The nanobody covered a patch of gamma-glutamylcyclotransferase from Ditrysia where several strands, a loop carrying a tyrosine and a methionine, and the end of a helix came together. That surface offered hydrophobic side chains to pack against, a few charges, and backbone groups free to form hydrogen bonds. All structures and binding effects described here came from computational prediction, and none was measured.

Target sequence: MKMYEPDTFLYYSYGANLLTSRIHMHNPTAEFLSIARLDNYRLDFITYSKFWGGPTGTLVPTANAHVWGAIWRLHINDMTSLDAQKLVEVKKYYIKYVKVLTPYMGTFLCRAYIQTVNPLPRSDNDVIPIENWPSRTYKKVIILGALEHGLPNYYIEYLKKLKHNGEEAYWRAACLLKRYSENEPCQCRVPGRIPRRPLKLDMNMLRNKKVEKINILKNNIYLQ

Starting nanobody: QVQLQESGGGLVQAGGSLRLSCAASGRTFSIGNMGWFRQAPGKEREFVAAVTRSGRFTYNADSVKGRFTISRDNAKNTVSLQMNSLKPEDTAVYYCAAEKLRGETAGYFVYWGQGTQVTVSS

Predicted complex (target, then binder):
Amino acid sequence: MKMYEPDTFLYYSYGANLLTSRIHMHNPTAEFLSIARLDNYRLDFITYSKFWGGPTGTLVPTANAHVWGAIWRLHINDMTSLDAQKLVEVKKYYIKYVKVLTPYMGTFLCRAYIQTVNPLPRSDNDVIPIENWPSRTYKKVIILGALEHGLPNYYIEYLKKLKHNGEEAYWRAACLLKRYSENEPCQCRVPGRIPRRPLKLDMNMLRNKKVEKINILKNNIYLQ
Amino acid sequence: QVQLQESGGGLVQAGGSLRLSCAASGRTFSIGNMGWFRQAPGKEREFVAAVTRSGRFTYNADSVKGRFTISRDNAKNTVSLQMNSLKPEDTAVYYCAAEKLRGETAGYFVYWGQGTQVTVSS
């Protein structure tokens, strides 16, 4: 009997699922394909998540803006798990297929998730209001995922400038970050019994040498 | 910490075929996607083809689609480029390249070979 490779689909992530250890928690078949730019959207945050201690990511149609993210190829059997992670059944997120541009391989049509209750469109240079600020932990996970896959430096600098609400995620998110940064198994055992505290991000663990980049970068996420 | 070595370049007549090979050595478990790029004199280096870490998925530039086939043998730590129906405009130095599996530069090809010359005469 010949084993067939299973059917797959493409998923565009721009938030916590940029980080491989995070996407693999619920989606073990995910295979990184490429970084990609989504034009005419901006990254925003809305709708509180108890797990993250703050609003989570979404995409807002925004002329002349863009988002950088990652394309993942997943087995079709993980589609239900990914939708469940995004709480699609209870309509926190809805599914939209978006066209994204890769540095080397042209464009792809990818499954993406946008929050059902979305921020209203804003003018260029709008700031994210304080009630929409992500948690400190959530922002760190996004930045770590962006660093892991080598999103453009100007976009990483933009992510670093995002404000956060000062809150830390629940202890399981802290374990996820520790596994990534220390390459150690998660030691978290009992929810709510580990004192909540700021994650200690060792910036030396995130520092990497510069590499040659193929001609794909823009200077900011808004055209000026 | 990862070294890439190309082989198989040379002179070939238009319409002919050539097979390039790239051997990876060193910390090969840390290699992500692999690919081929080419650079003609006075031109920018351009993408030719890529293959995912698993070897299951391949992607070709439009200019070579249907003519070139990239393949990957993870047991031998090699990537190959089968080039068919060669044209004079395919004349270039061909570079093997690899991404890191993870880290700040994972989305970019950061390991490069020395290059191998392919010349297609008319």
């Amino acid at each position: 009997m010949k084993m067939y490779e299973p059917d797959t689909f493409l998923y565009y992530s721009y938030g916590a699922n940029l980080l491989t250890s995070r996407i693999h928690m619920h989606n073990p078949t995910a295979e990184f394909l490429s970084i990609a730019r989504l034009d005419n959207y901006r990254l925003d945050f809305i709708t509180y998540s108890k797990f993250w201690g703050g609003p989570t990511g979404t995409l807002v149609p925004t002329a002349n803006a863009h988002v950088w993210g990652a394309i993942w190829r997943l087995h079709i059997n993980d589609m239900t798990s990914l939708d469940a992670q995004k709480l699609v059944e209870v309509k926190k997120y809805y599914i939209k297929y978006v066209k994204v541009l890769t540095p080397y391989m042209g464009t792809f049509l990818c499954r993406a998730y946008i929050q059902t209750v979305n921020p209203l469109p804003r003018s260029d240079n709008d700031v994210i209001p304080i009630e929409n600020w992500p948690s400190r932990t959530y922002k760190k996970v996004i930045i770590l995922g962006a660093l892991e896959h080598g999103l453009p430096n100007y976009y990483i600098e933009y992510l670093k400038k995002l404000k956060h609400n000062g809150e830390e995620a629940y202890w399981r998110a802290a374990c996820l970050l520790k596994r990534y940064s220390e390459n150690e198994p998660c030691q978290c055992r009992v929810p709510g019994r580990i004192p909540r505290r700021p994650l200690k991000l060792d910036m030396n663990m995130l520092r990497n040498k510069k590499v040659e980049k193929i001609n794909i970068l823009k200077n900011n996420i808004y055209l000026q | 910490q990862v070294q890439l070595q190309e082989s198989g370049g040379g002179l070939v007549q238009a319409g002919g075929s050539l097979r390039l090979s790239c051997a990876a050595s060193g910390r090969t478990f840390s290699i992500g996607n692999m690919g081929w790029f080419r650079q003609a004199p006075g031109k920018e280096r351009e993408f030719v083809a890529a293959v995912t870490r698993s070897g299951r998925f391949t992607y070709n530039a439009d200019s070579v689609k249907g003519r070139f086939t990239i393949s990957r043998d993870n047991a031998k730590n090699t990537v190959s480029l089968q080039m068919n129906s060669l044209k004079p405009e395919d004349t270039a130095v061909y570079y093997c390249a690899a991404e890191k599996l993870r880290g700040e530069t994972a989305g970019y090809f950061v390991y490069w070979g020395q290059g191998t010359q392919v010349t297609v005469s008319s």

Residues are numbered sequentially along each chain, without an antibody numbering scheme. At the start, the binder's CDR2 gathered around target Glu31 and Arg73, its framework residues Phe37 and Phe47 lay against target Tyr104, and its CDR3 ran along the helix end at target Glu148, His149 and Gly150. Each mutant was made from the current lead and compared with it.

## Mutant 1: G103A

G103A in CDR3 was predicted to strengthen binding and became the current lead. The glycine had only grazed target Leu147 through Gly150, and the alanine kept light contact with Leu147 and Glu148. The binder shifted, and its Tyr108 lost both packing and a hydrogen bond with target Gly150. These contacts did not explain the gain.

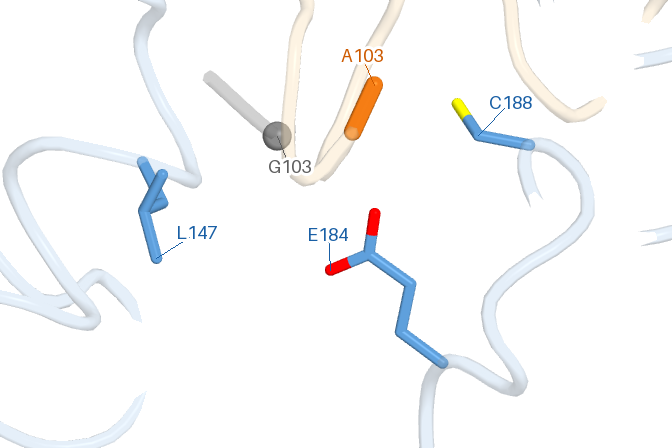
G103A near target Leu147, Glu184 and Cys188, with the old binder laid onto the new pose, the old side chain gray, the new one orange and target residues blue. Throughout, dashed lines are the polar contacts of just the one model drawn; the description keeps to bonds found in a majority of the models.

## Mutant 2: K100V

With K100V in CDR3, predicted binding was far weaker. The lysine had made only marginal contact with target Glu148, yet the valine mutant could not be placed on the target with confidence. A short, branched side chain may have disturbed the loop's shape, or the positive charge may have mattered near that glutamate. Lys100 stayed.

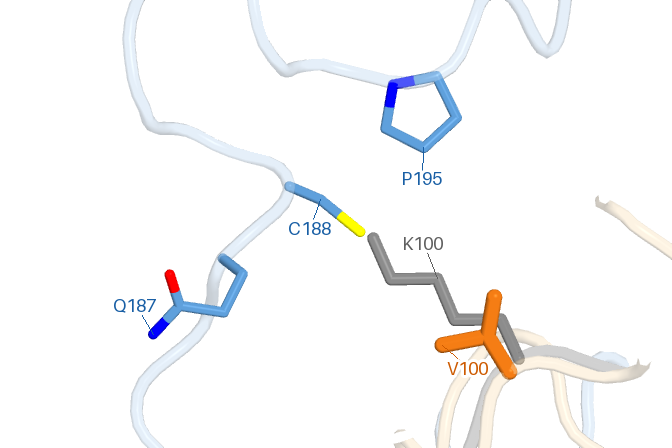
K100V laid onto the earlier design's pose, with target Gln187, Cys188 and Pro195.

## Mutant 3: E99M

Predicted affinity increased with E99M, at the base of CDR3, and the substitution was carried forward. Glutamate and methionine both just brushed target Phe32, although the pose moved. Removing a charge beside an aromatic ring may have made this spot easier to bury, but no new contact appeared to confirm that.

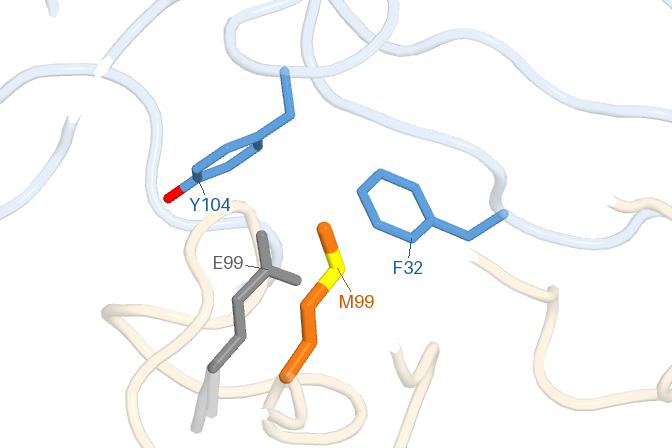
E99M beside target Phe32 and Tyr104.

## Mutant 4: G107E

The CDR3 substitution G107E ranked lower than the current lead and was dropped. The glycine had formed a backbone-to-backbone hydrogen bond with target His149, whereas the glutamate found no lasting partner. In the altered pose, binder Arg102 reached target Tyr180, and binder Tyr108 packed against and hydrogen-bonded to target Ser34. Those additions apparently did not make up for losing the close backbone approach.

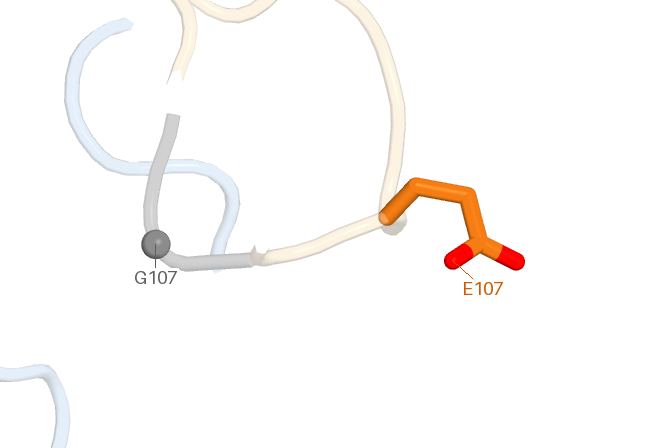
G107E with the old binder laid onto the new pose and no target residue near enough to draw.

## Mutant 5: N33W

N33W in CDR1 was predicted to destabilize the complex greatly. The asparagine had hydrogen-bonded to the backbone of target Leu33, and with tryptophan no reliable binding pose emerged. A small amide suits a close approach to a strand, and the large indole probably could neither fit there nor reproduce the bond. Asn33 was kept.

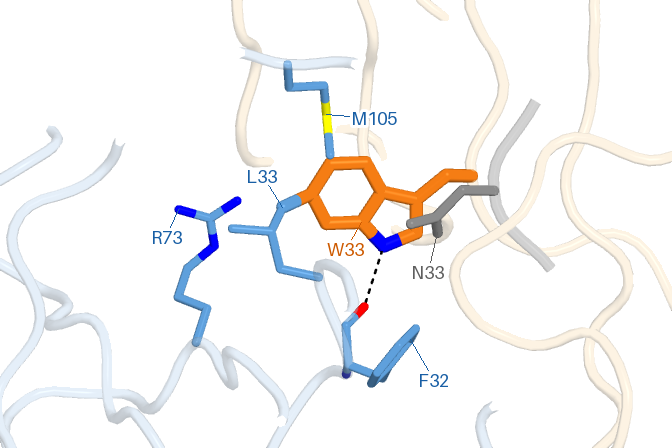
N33W among target Phe32, Leu33, Arg73 and Met105.

## Mutant 6: T58W

T58W in CDR2 left predicted binding about the same and was not adopted. The threonine had no consistent contact, while the tryptophan lay against target Lys2, Met3 and Tyr4 and hydrogen-bonded to the Met3 backbone. The pose also shifted, bringing binder Tyr108 against target Gly150. The added surface brought no clear benefit, perhaps because a chain terminus tends to be mobile and is costly to hold still.

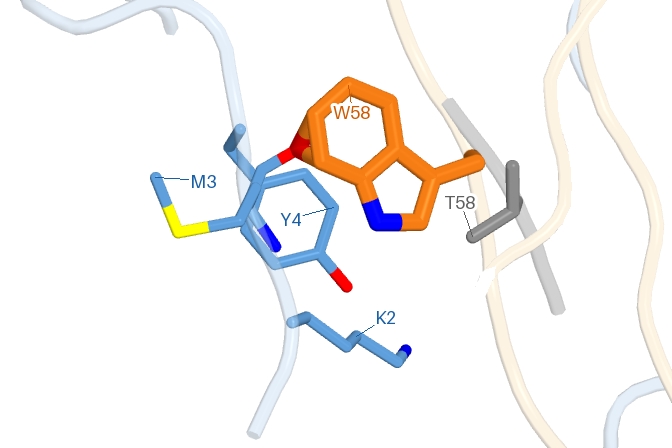
T58W with target Lys2, Met3 and Tyr4.

## Mutant 7: T105N

T105N in CDR3 was predicted to stabilize the complex and joined the current lead. The threonine had skimmed target Gly150, and the asparagine lightly touched Leu147 and His149 as well. As the binder repositioned, its Arg56 gained a salt bridge with target Glu31 and its Tyr108 packed against target Gly150. Asparagine tolerates turn conformations that branched threonine disfavors, so the benefit may have come through the shape of the loop.

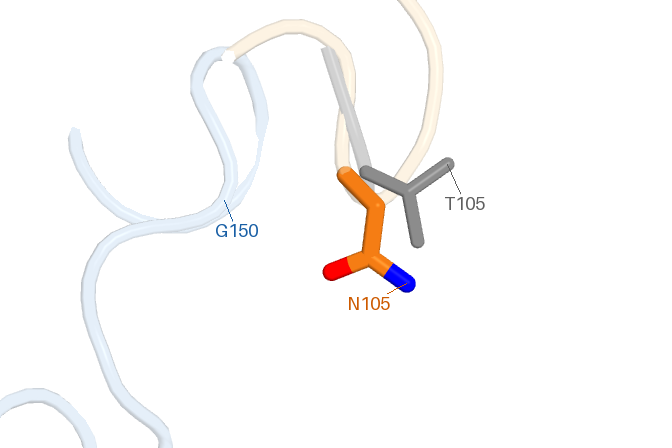
T105N next to target Gly150.

## Mutant 8: A106L

Predicted affinity decreased sharply with A106L in CDR3, so the alanine stayed. It had sat in light contact with target Phe32, Glu148, His149 and Gly150, and leucine made fuller contact with Phe32 and His149. The contacts alone therefore did not account for the loss. One possibility is that the space between strand and helix accommodated a methyl group but took a larger side chain only with strain.

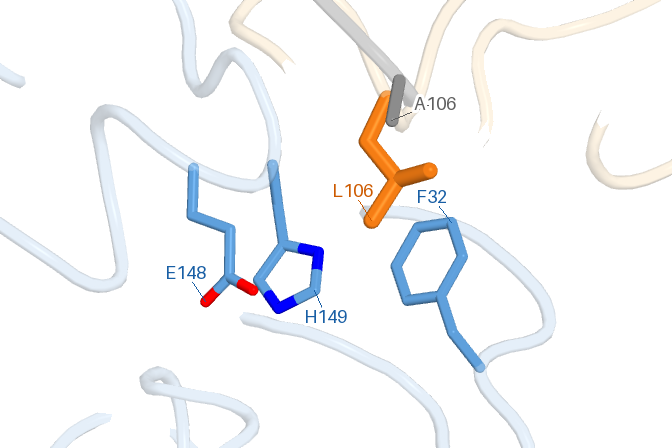
A106L with target Phe32, Glu148 and His149.

## Mutant 9: S54N

S54N in CDR2 ranked far lower and was discarded. Both serine and asparagine hydrogen-bonded to target Glu31, so the visible changes lay elsewhere. Binder Tyr59 lost its hydrogen bond to target Arg73. Binder Tyr108 lost its packing against target Gly150, along with a hydrogen bond to that backbone which the lead had by then recovered. Binder Ala106 did gain packing against target His149. Fitting a longer side chain to the same glutamate may have displaced other parts of the interface.

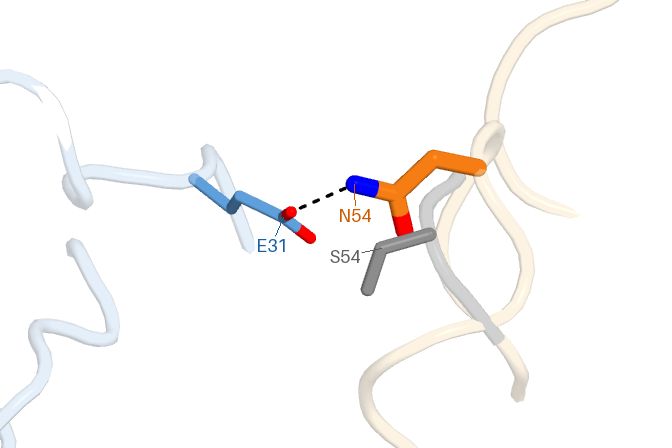
S54N beside target Glu31.

## Mutant 10: Y108D

Y108D in CDR3 was predicted to weaken binding, and the tyrosine was retained. It had packed against target Ile35 and Gly150 and hydrogen-bonded to the Gly150 backbone, whereas aspartate merely grazed target His149. The pose moved, and neighboring binder Phe109 lost its backbone hydrogen bond to target Tyr104. A short, charged side chain was probably a poor replacement for a ring on this largely nonpolar surface.

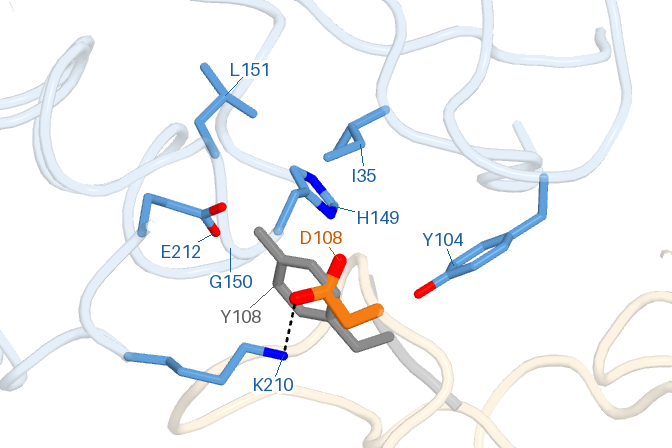
Y108D with target residues including Ile35, Tyr104, His149 and Gly150.

## Mutant 11: R102D

Predicted binding was weaker after the CDR3 charge reversal R102D, which was not kept. In the current lead the arginine rested against target Thr20, while aspartate had no stable contact and the binder shifted. This arginine had formed a salt bridge with target Glu148 in the starting design, so repulsion from that glutamate may have added to the cost of the lost packing.

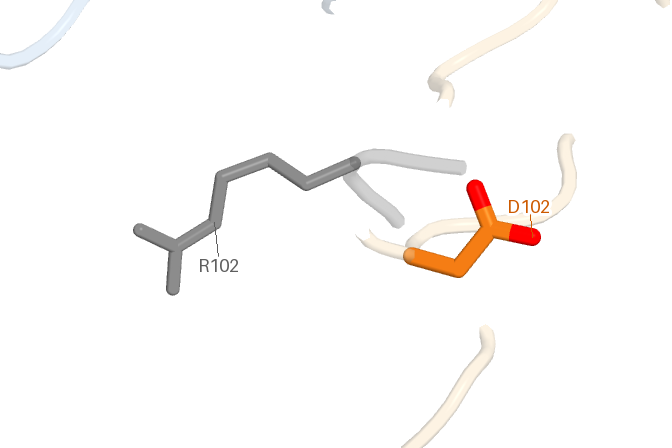
R102D with the old binder laid onto the new pose and no target residue close enough to show.

## Mutant 12: A103G

A103G, which restored the original CDR3 glycine, ranked higher and became the current lead. Where alanine had only brushed target Leu147 and Glu148, glycine made a backbone-to-backbone hydrogen bond with Glu148. In the new pose, binder Arg102 packed against target Glu148 and binder Ala106 against target His149. Binder Tyr108 traded its packing and hydrogen bond at target Gly150 for contact with target Pro103.

Alanine had been favored here in mutant 1, but E99M and T105N had entered since. The preference at this position thus seemed to depend on the rest of the loop, which is a good reason to retest early substitutions after their neighbors change.

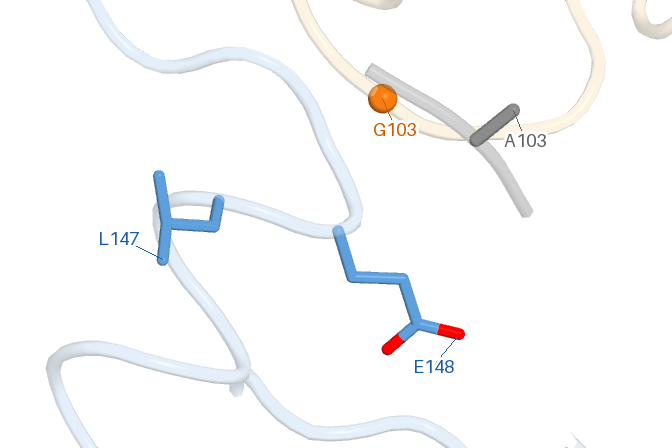
A103G with target Leu147 and Glu148.

## Mutant 13: G107Y

G107Y in CDR3 was predicted to weaken binding greatly and was set aside. The glycine's backbone hydrogen bond to target His149 disappeared, and the tyrosine made only glancing contacts with target Ile35, Tyr104, His149 and Gly150. Three other contacts went too: binder Gly103 with target Glu148, binder Ala106 with target His149, and binder Tyr108 with target Pro103. Together with G107E, this suggested that the loop needed glycine's small size or backbone freedom to lie against the helix end.

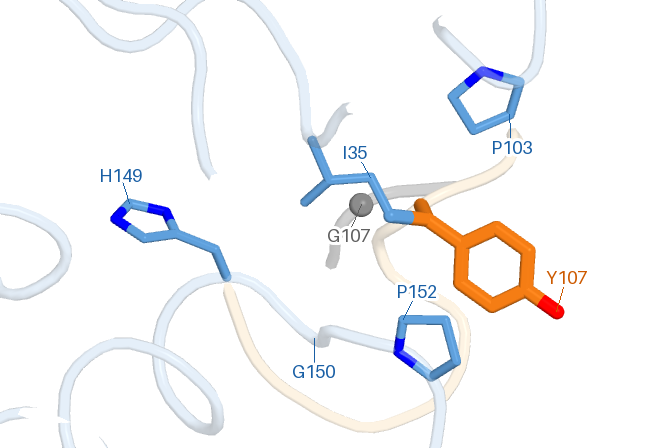
G107Y among target Ile35, Pro103, His149, Gly150 and Pro152.

## Mutant 14: R56Q

Predicted affinity was essentially unchanged by R56Q in CDR2, and the lead kept its arginine. By this stage Arg56 no longer formed a salt bridge and only skirted target Glu5 and Glu31. Glutamine retained a faint contact with Glu5 in a shifted pose. The positive charge appeared to contribute little in this background.

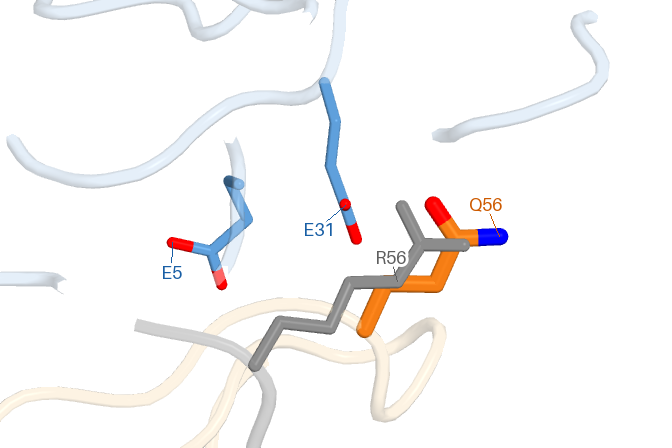
R56Q near target Glu5 and Glu31.

## Mutant 15: G103S

G103S in CDR3 was predicted to destabilize the complex, so glycine remained. The pose moved and the backbone hydrogen bond to target Glu148 was lost, leaving serine in loose contact with target Leu147 and Glu148, much as alanine had been. With Met99 and Asn105 in the binder, even a small side chain here seemed to hinder the backbone pairing.

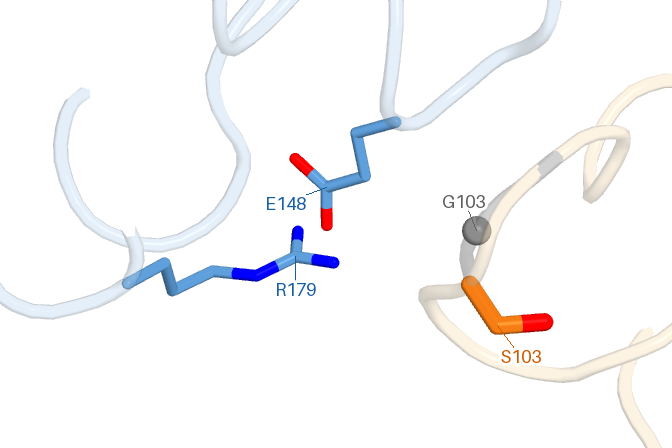
G103S with target Glu148 and Arg179, the old binder laid onto the new pose.

## Mutant 16: T52S

T52S in CDR2 ranked about level with the current lead and was not carried forward. Threonine had both hydrogen-bonded to and packed against target Glu31, and serine preserved just the hydrogen bond. The methyl group therefore looked dispensable, with the shared hydroxyl the likelier contributor.

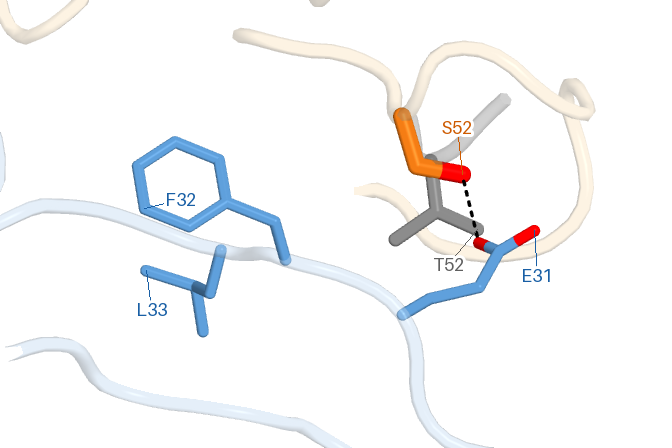
T52S with target Glu31, Phe32 and Leu33.

## The best design and what the target favored

The best design was the lead from mutant 12, which ranked far higher than the starting nanobody and had a confidently predicted interface. Because position 103 had returned to glycine, it differed from the start only by E99M+T105N.

Final sequence: QVQLQESGGGLVQAGGSLRLSCAASGRTFSIGNMGWFRQAPGKEREFVAAVTRSGRFTYNADSVKGRFTISRDNAKNTVSLQMNSLKPEDTAVYYCAAMKLRGENAGYFVYWGQGTQVTVSS

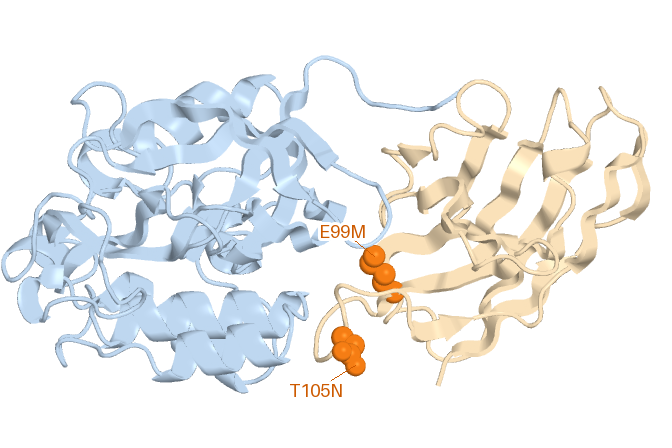
The whole final complex, with the target pale blue, the binder pale orange and the side chains changed by E99M+T105N as orange spheres.

At the helix end, the predictions favored a CDR3 that could bring its backbone close to the target. Binder Gly103 and Gly107 paired with the backbones of target Glu148 and His149, with a small Ala106 between them and Arg102 alongside. Met99 and Asn105 each improved predicted binding while making little direct contact, possibly by helping the loop settle, and glycine was preferred at 103 once both were present.

Along the strands, they favored small polar side chains: binder Asn33 for the backbone of target Leu33, and hydroxyls at binder positions 52 and 54 for target Glu31. Aromatic residues supplied most of the packing. Binder Phe37, Phe47, Tyr108 and Phe109 surrounded target Tyr104, while binder Phe57 and Tyr59 covered the area around target Arg73, although only Tyr108 among these was tested.

Binder positions 56 and 58 tolerated the substitutions tried, without predicted gain. The predictions argued against acidic residues at binder positions 102, 107 and 108, against valine in place of Lys100, and strongly against extra bulk at 33, 54, 106 and 107, where small residues best suited this surface.